# Mutating a helical minibinder against a bacterial Hsp90 activator homologue

The binder covers a patch of the target where a helix, several strands and neighbouring loops come together. Aromatic rings, methionines, prolines and glycines make up much of this surface, with polar groups scattered among them. The target is a bacterial protein containing an Activator of Hsp90 ATPase homologue 1/2-like C-terminal domain, and the binder is a 74-residue miniprotein with two helices.

Target sequence: MNKAAENAKVEPFVISRTFDAPRELVFKVFTDPEHMKHWWGPKGFKVIAAEMDLRPGGTFHYGMQAPDGSTMWGRFVYREISAPDRVVFISSFSDAEGGLTRHPMAPGWPMEMLTVFAFEEIDDGRTKLNVTSSAYNASDEEIATFEKGYPSMTQGWGGTLEQLGTYLASVQKP

Starting binder: MKKKESEDEREALELLEAMREMEKAMKMEEILKKELEKSPDSEIREELEEMLEEVEEEMEELLKKIYVFLPIMQ

Predicted complex (target, then binder):
Amino acid sequence: MNKAAENAKVEPFVISRTFDAPRELVFKVFTDPEHMKHWWGPKGFKVIAAEMDLRPGGTFHYGMQAPDGSTMWGRFVYREISAPDRVVFISSFSDAEGGLTRHPMAPGWPMEMLTVFAFEEIDDGRTKLNVTSSAYNASDEEIATFEKGYPSMTQGWGGTLEQLGTYLASVQKP
Amino acid sequence: MKKKESEDEREALELLEAMREMEKAMKMEEILKKELEKSPDSEIREELEEMLEEVEEEMEELLKKIYVFLPIMQ
Repeated sequence: MNKAAENAKVEPFVISRTFDAPRELVFKVFTDPEHMKHWWGPKGFKVIAAEMDLRPGGTFHYGMQAPDGSTMWGRFVYREISAPDRVVFISSFSDAEGGLTRHPMAPGWPMEMLTVFAFEEIDDGRTKLNVTSSAYNASDEEIATFEKGYPSMTQGWGGTLEQLGTYLASVQKP
Repeated sequence: MKKKESEDEREALELLEAMREMEKAMKMEEILKKELEKSPDSEIREELEEMLEEVEEEMEELLKKIYVFLPIMQ
């Protein structure tokens, strides 16, 4: 294995998408739980709970329901909120009460991720979103596992960001 | 819209099935590891090791599907 592949262990996951929406609107739909519940999460899941305390140290705690009726929960702990430019948070799975949990079906996956949403105004009415994610407070094994997941993360984020694009279009219709 | 929503549900159900299969595989892995701790017989040990390798290969393939799911739920 060459050194370039090992150096990739320290690089974050990155995905970028452009939306036909002004930066302030894109930032708003990421930071308002009444908006997020319409697009957040994997395709086919429904947001069934969303509580957001949008401040450094505050949390966004959410629940999702799969088509078979099962539920799963996650949370953000915000680190930085710089409207309309960026949001930084630590994310994890959670129980329904907001407690930190680990996903039992993914051994070696990091318990926490540090994620950055960066919103760049491209021109009038268009926004480039950059998402970066890194394993947080993770062992070397967890970091390696996380990096193996990057192709799958592109697929999963791609689906969610497609939902965001659809949602942004719907809220801008006359 | 109905066609797209049905496709989304199918994809979600496929991810959920991968999780169910992973749970079964992890239980089998645990059983096989416990049996390996009990048996000194080289013939039985070799068979258990082959089964464990097959289960671990299955788990690796299932994790590729599960990883699609994890970042958006975390």

All structures and binding effects here come from prediction, and none is measured. Each step mutates the working design, meaning the best binder so far, and is compared with it.

## Step 1: Positions 8, 9, 68 and 73

The mutations are D8->S, E9->V, V68->T and M73->D. Computed binding goes down sharply, and the variant has no reliable placement on the target.

In the starting binder, D8 and E9 on the first helix touch target K43 and P67. On the second helix, V68 meets target S152 and Q155, while M73 sits among target P42, M64, M72 and F93. Putting a charged aspartate into those nonpolar surroundings is a plausible cost, although any of the mutations could contribute. The starting binder remains the working design.

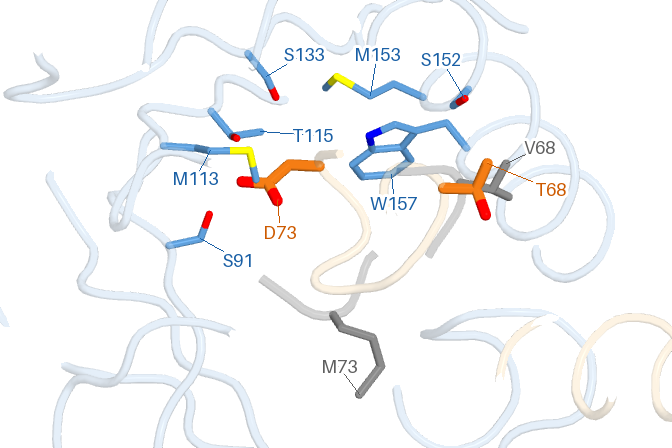
M73->D and V68->T, with the variant laid onto the earlier pose near target S91, M113, S152 and W157, showing old side chains in gray, new ones in orange and target residues in blue. Throughout, dashed lines are the polar contacts of just the one model drawn; the discussion ignores those that don't recur across predictions.

## Step 2: Positions 4, 16, 70 and 72

With K4->E, L16->A, L70->V and I72->F, computed binding goes down.

Binder position 4 loses its salt bridge to target E162. The small alanine at 16 gives up packing against target A66 and only grazes D68 and S70. Binder L70 lies against target F93, H103, A106 and W109, of which the shorter valine reaches only W109. Phenylalanine at 72 adds target W40 and M64, but the losses elsewhere appear to outweigh any gain. None of these mutations is kept.

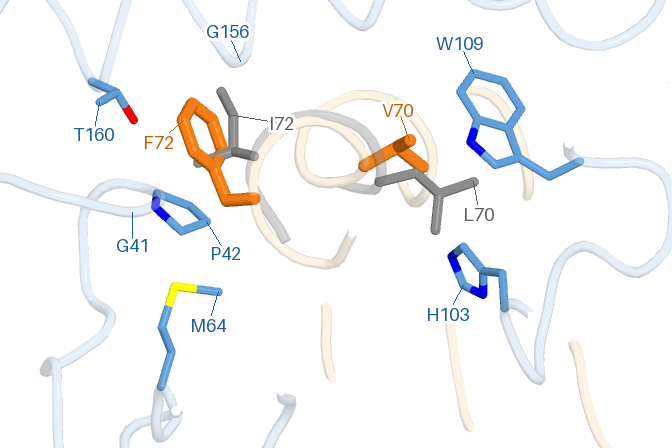
I72->F and L70->V beside target P42, M64, H103, W109 and T160.

## Step 3: Positions 68 and 72

V68->A and I72->L are made together, and computed binding goes up.

Alanine at 68 keeps target S152 and releases Q155. Leucine at 72 retains the isoleucine's contacts with target G41, P42, G156, W157 and T160, and also reaches W40. Leucine branches farther from the backbone, which may suit this glycine-lined surface. Both new residues also favor a helix more than their predecessors do.

Other contacts shift: binder L15 picks up target F45 and binder P71 picks up target M113, while binder M19 and F69 leave target M72. The pair shares the credit and enters the working design.

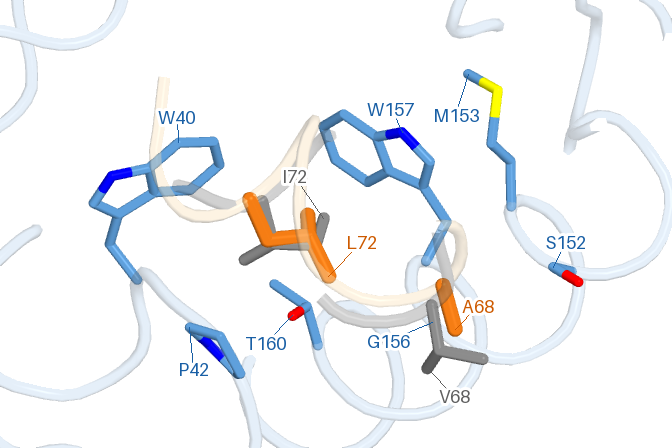
I72->L and V68->A against target W40, P42, S152, G156 and W157.

## Step 4: Positions 9, 16, 69 and 71

This step combines E9->A, L16->N, F69->N and P71->L. Computed binding goes down steeply, leaving the bound arrangement uncertain.

Binder E9 and L16 normally cover the target's P67 and its neighbours A66 and D68. Binder F69 rests on target P42, and binder P71 fits against target W109, M113 and M153. The asparagines replace nonpolar surface with amides, and removing the proline may reshape the end of the binder's helix. These effects cannot be separated, and the variant is dropped.

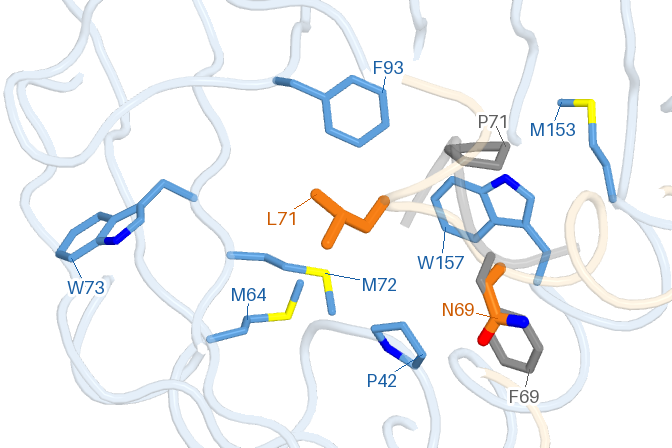
P71->L and F69->N, with the variant overlaid on the earlier pose near target P42, M72, F93, M153 and W157.

## Step 5: Positions 8 and 70

After D8->Q and L70->V, computed binding goes down by a wide margin, and no dependable pose emerges.

Glutamine removes the negative charge beside target K43. Valine shortens the side chain that spans target F93, H103 and W109, so it may leave that aromatic pocket underfilled. The step 2 variant carries the same valine and still finds a pose, so V70 need not explain the whole loss. The working design stays as it is.

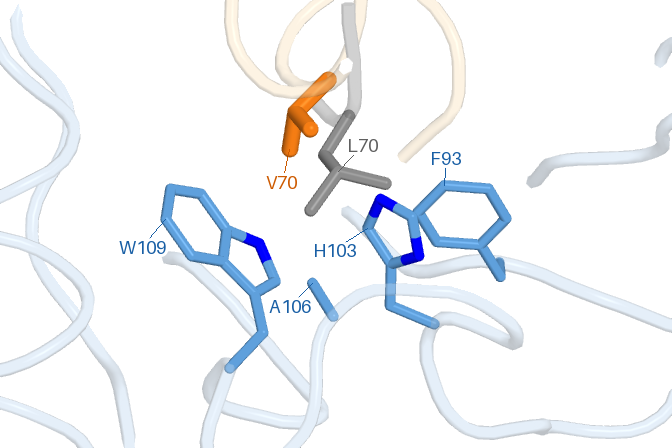
L70->V among target F93, H103, A106 and W109.

## Step 6: Positions 9, 23, 64 and 70

E9->A, E23->Y, K64->Y and L70->F come next. Computed binding goes far down, again without a trustworthy pose.

In the working design, binder E9 touches target P67, E23 touches target M105, and K64 makes a backbone hydrogen bond to target S152. The variant brings in several bulky rings. Phenylalanine at 70 may be the wrong shape for the space between target F93, H103 and W109, but this step does not isolate it. The mutations are discarded.

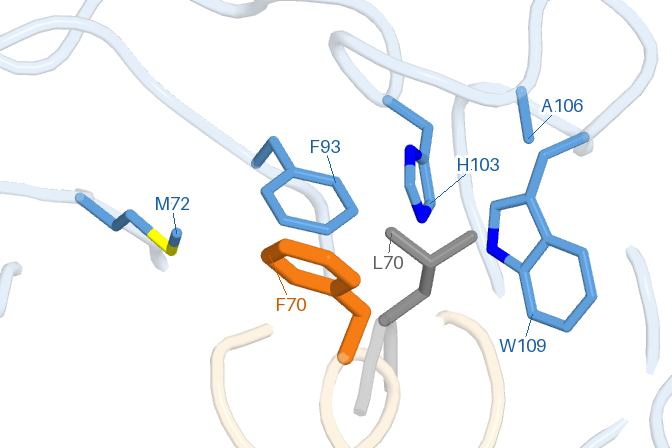
L70->F near target M72, F93, H103 and W109.

## Step 7: Positions 23, 66, 68 and 74

The set is E23->Q, I66->L, A68->E and Q74->S. Computed binding goes down heavily, and the binder cannot be placed with confidence.

Binder E23 lies on target M105, which I66 only brushes, and glutamate at 68 puts a larger, charged group beside target S152. The terminal Q74 has more to lose. It packs against target S92, F93 and M113, and hydrogen-bonds to W109 and the backbone of P110 and M111. Serine is probably too short to preserve this network, though the other mutations may also matter. Nothing carries forward.

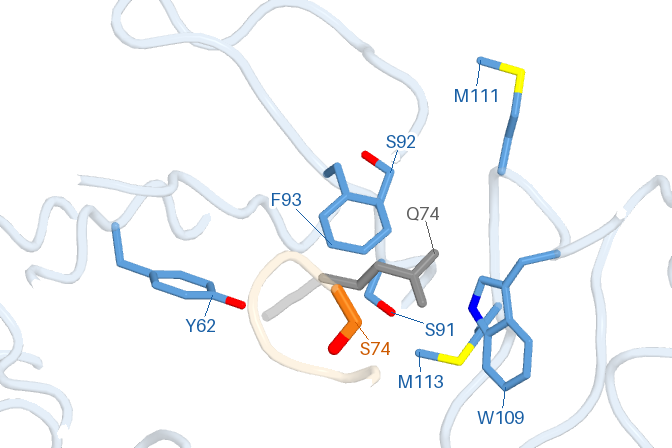
Q74->S, with the variant superimposed on the earlier pose beside target Y62, F93, W109, M111 and M113.

## Step 8: Position 19

M19->E is made alone, and computed binding goes up.

The methionine, on the binder's first helix, simply packs against target H103. Glutamate keeps that packing, adds a hydrogen bond to the histidine and also touches target M105. It seems well matched to this mixed surface, with a carbon stem for packing and a carboxylate tip for the polar ring. E19 joins the working design.

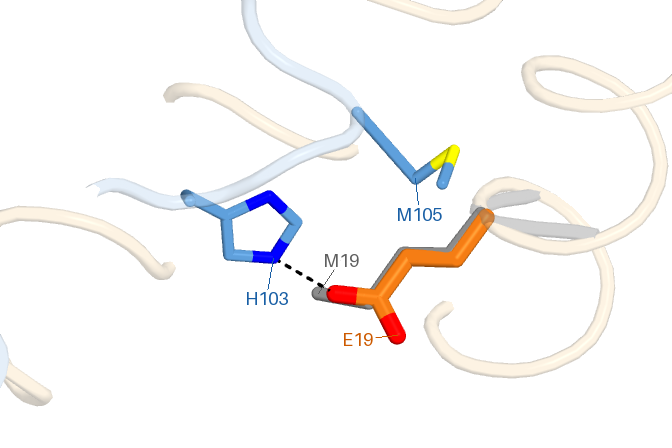
M19->E next to target H103 and M105.

## Step 9: Position 70

With the single mutation L70->I, computed binding goes down.

Isoleucine touches the same target residues as leucine, F93, H103 and W109, so the contacts alone do not explain the loss. The two side chains are equal in size, which suggests that branching next to the backbone fits the pocket or the helix less well. That reading also agrees with the valine variants. L70 stays.

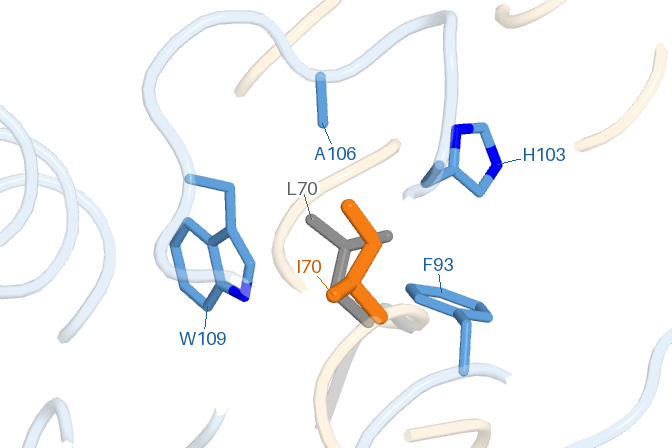
L70->I in the space bordered by target F93, H103, A106 and W109.

## Step 10: Positions 33 and 67

Pairing K33->R with Y67->F sends computed binding down.

Neither residue at binder position 33 makes a lasting contact with the target. At 67, phenylalanine lacks the tyrosine hydroxyl but still lies against target W109, T145 and G149, and binder P71 gains contact with W109. Nothing in these contacts accounts for the decline. The pair is set aside.

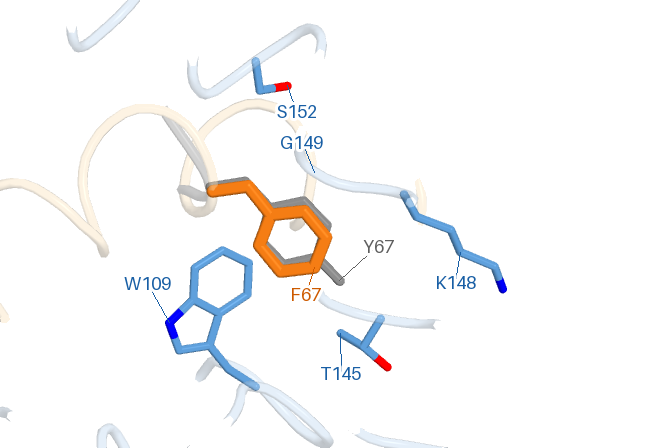
Y67->F beside target W109, T145, K148 and G149.

## Step 11: Position 67

Y67->F is now tested by itself, and computed binding goes down a long way.

The ring keeps target W109, T145 and G149 and adds K148, while binder L63 picks up target A106. The loss is therefore tied to removing the hydroxyl, yet no lost hydrogen bond explains it. Additional contacts do not guarantee a better prediction. The working design retains Y67.

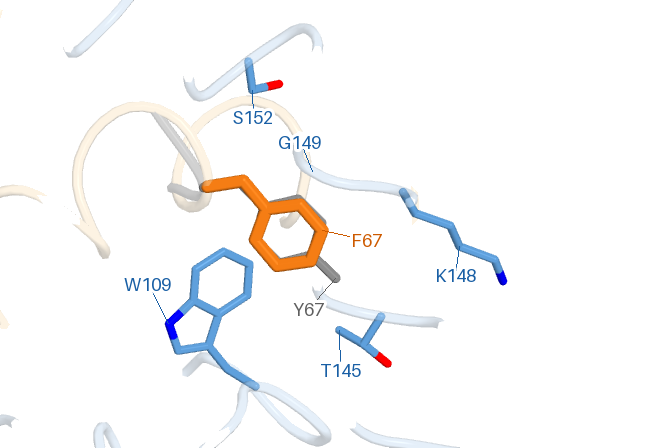
Y67->F with target W109, T145, K148, G149 and S152.

## Step 12: Positions 67 and 70

For Y67->F with L70->P, computed binding goes down drastically, and no convincing pose remains.

Both original residues pack against target W109. Proline cannot match leucine's reach toward target F93 and H103, and it may distort the backbone just before binder P71. Since F67 alone already gives a large loss, the proline's share is uncertain. Neither mutation is adopted.

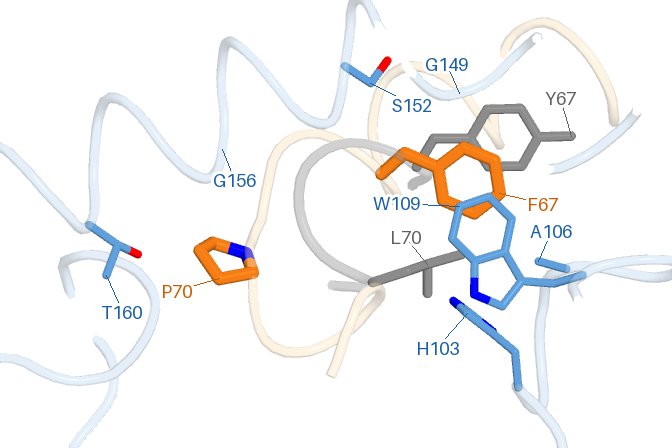
Y67->F and L70->P near target H103, W109, G149 and S152.

## Step 13: Positions 23 and 67

E23->K accompanies Y67->F, and computed binding holds about level.

Lysine at 23 packs against target M105 as glutamate does, despite the reversed charge. F67 keeps the tyrosine's neighbours, and binder M73 loses target F93. The lysine may offset the cost of F67, but the contacts do not show how. Evidently the predicted value of the hydroxyl depends on the rest of the sequence. The working design is unchanged.

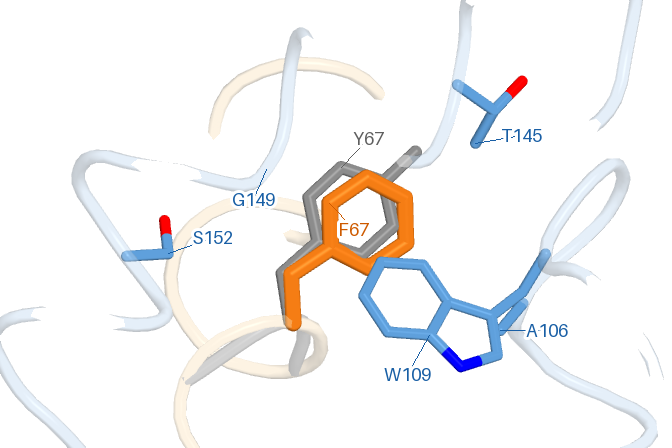
Y67->F against target A106, W109, T145 and G149.

## Step 14: Positions 15, 65, 69 and 73

L15->Y, K65->I, F69->V and M73->L are introduced together. Computed binding goes up.

Tyrosine at 15 keeps the leucine's contact with target F45, extends to M72 and hydrogen-bonds to H103, which also bonds to binder E19. Valine at 69 stays on target P42 but gives up F45. Leucine at 73 keeps target P42, F45, M64 and M72 while releasing F93, so that site retains a nonpolar occupant. Position 65 has no persistent target contact before or after.

The tyrosine's packing and hydrogen bond offer an attractive explanation, but no variant tests it alone. All four mutations pass into the working design.

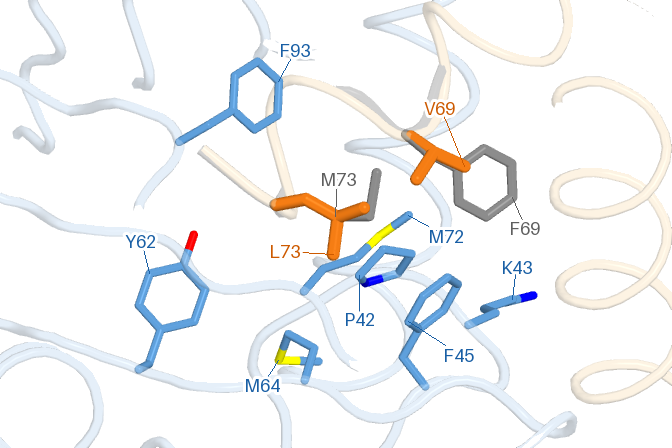
M73->L and F69->V near target P42, F45, M64, M72 and F93.

## Step 15: Positions 19 and 74

With E19->D and Q74->R, computed binding goes down substantially.

Aspartate preserves the hydrogen bond to target H103 and the contact with M105, but no longer packs against the histidine. Arginine at 74 lies against target M72 and F93 and loses the glutamine's hydrogen bonds to target Y62, W109, P110 and M111. Binder P71 also leaves target W157. The longer, charged arginine probably cannot occupy the glutamine's site, though the aspartate may add to the loss. Both mutations are rejected.

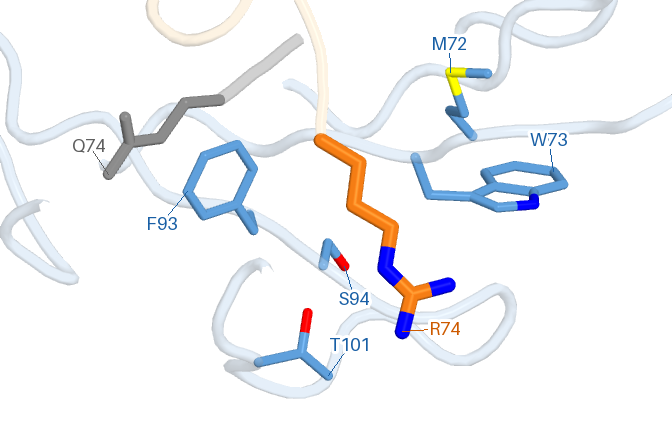
Q74->R, with the old binder laid onto the new pose near target M72, W73, F93, S94 and T101.

## The resulting design

The best design overall comes from step 14 and carries L15->Y, M19->E, K65->I, V68->A, F69->V, I72->L and M73->L. Its computed binding is far above that of the starting binder, and its interface is predicted with confidence.

Final binder: MKKKESEDEREALEYLEAEREMEKAMKMEEILKKELEKSPDSEIREELEEMLEEVEEEMEELLKIIYAVLPLLQ

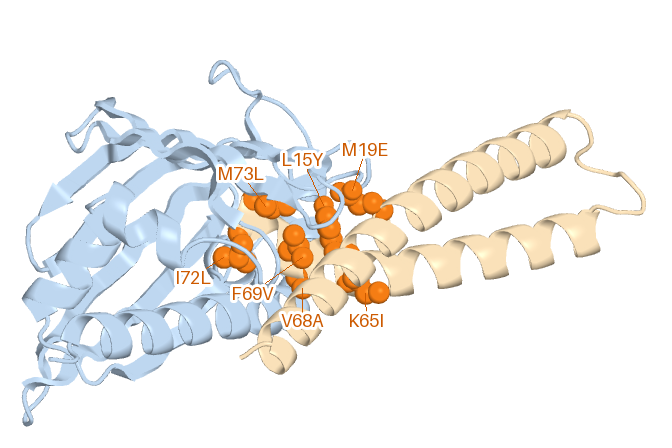
The whole final complex, with the target in pale blue, the binder in pale orange and side chains that differ from the start as orange spheres.

## What this target wants

The predictions favor a closely fitted stretch at binder positions 67 to 74. They prefer tyrosine at 67 against target W109 and the target helix, and leucine at 70 among target F93, H103 and W109. Binder P71 sits against target M113, M153 and W157, and Q74 supplies an amide that hydrogen-bonds into the target's W109 loop. Small A68 and nonpolar V69, L72 and L73 complete this stretch, although their support comes only from combined mutations.

On the binder's first helix, the predictions favor polar partners for target H103: glutamate at 19, which helps on its own, and tyrosine at 15, which arrives with other changes. Binder A12, L13 and L16 cover the target's P67 loop, and M22 and M26 cover target M105 and P107.

The predictions argue against replacing L70, even with isoleucine, and against removing the Y67 hydroxyl, though its cost varies with context. With less certainty, because other mutations accompany them, they also disfavor charge at 68 or 73, asparagine at 16 or 69, loss of P71, and serine or arginine in place of Q74.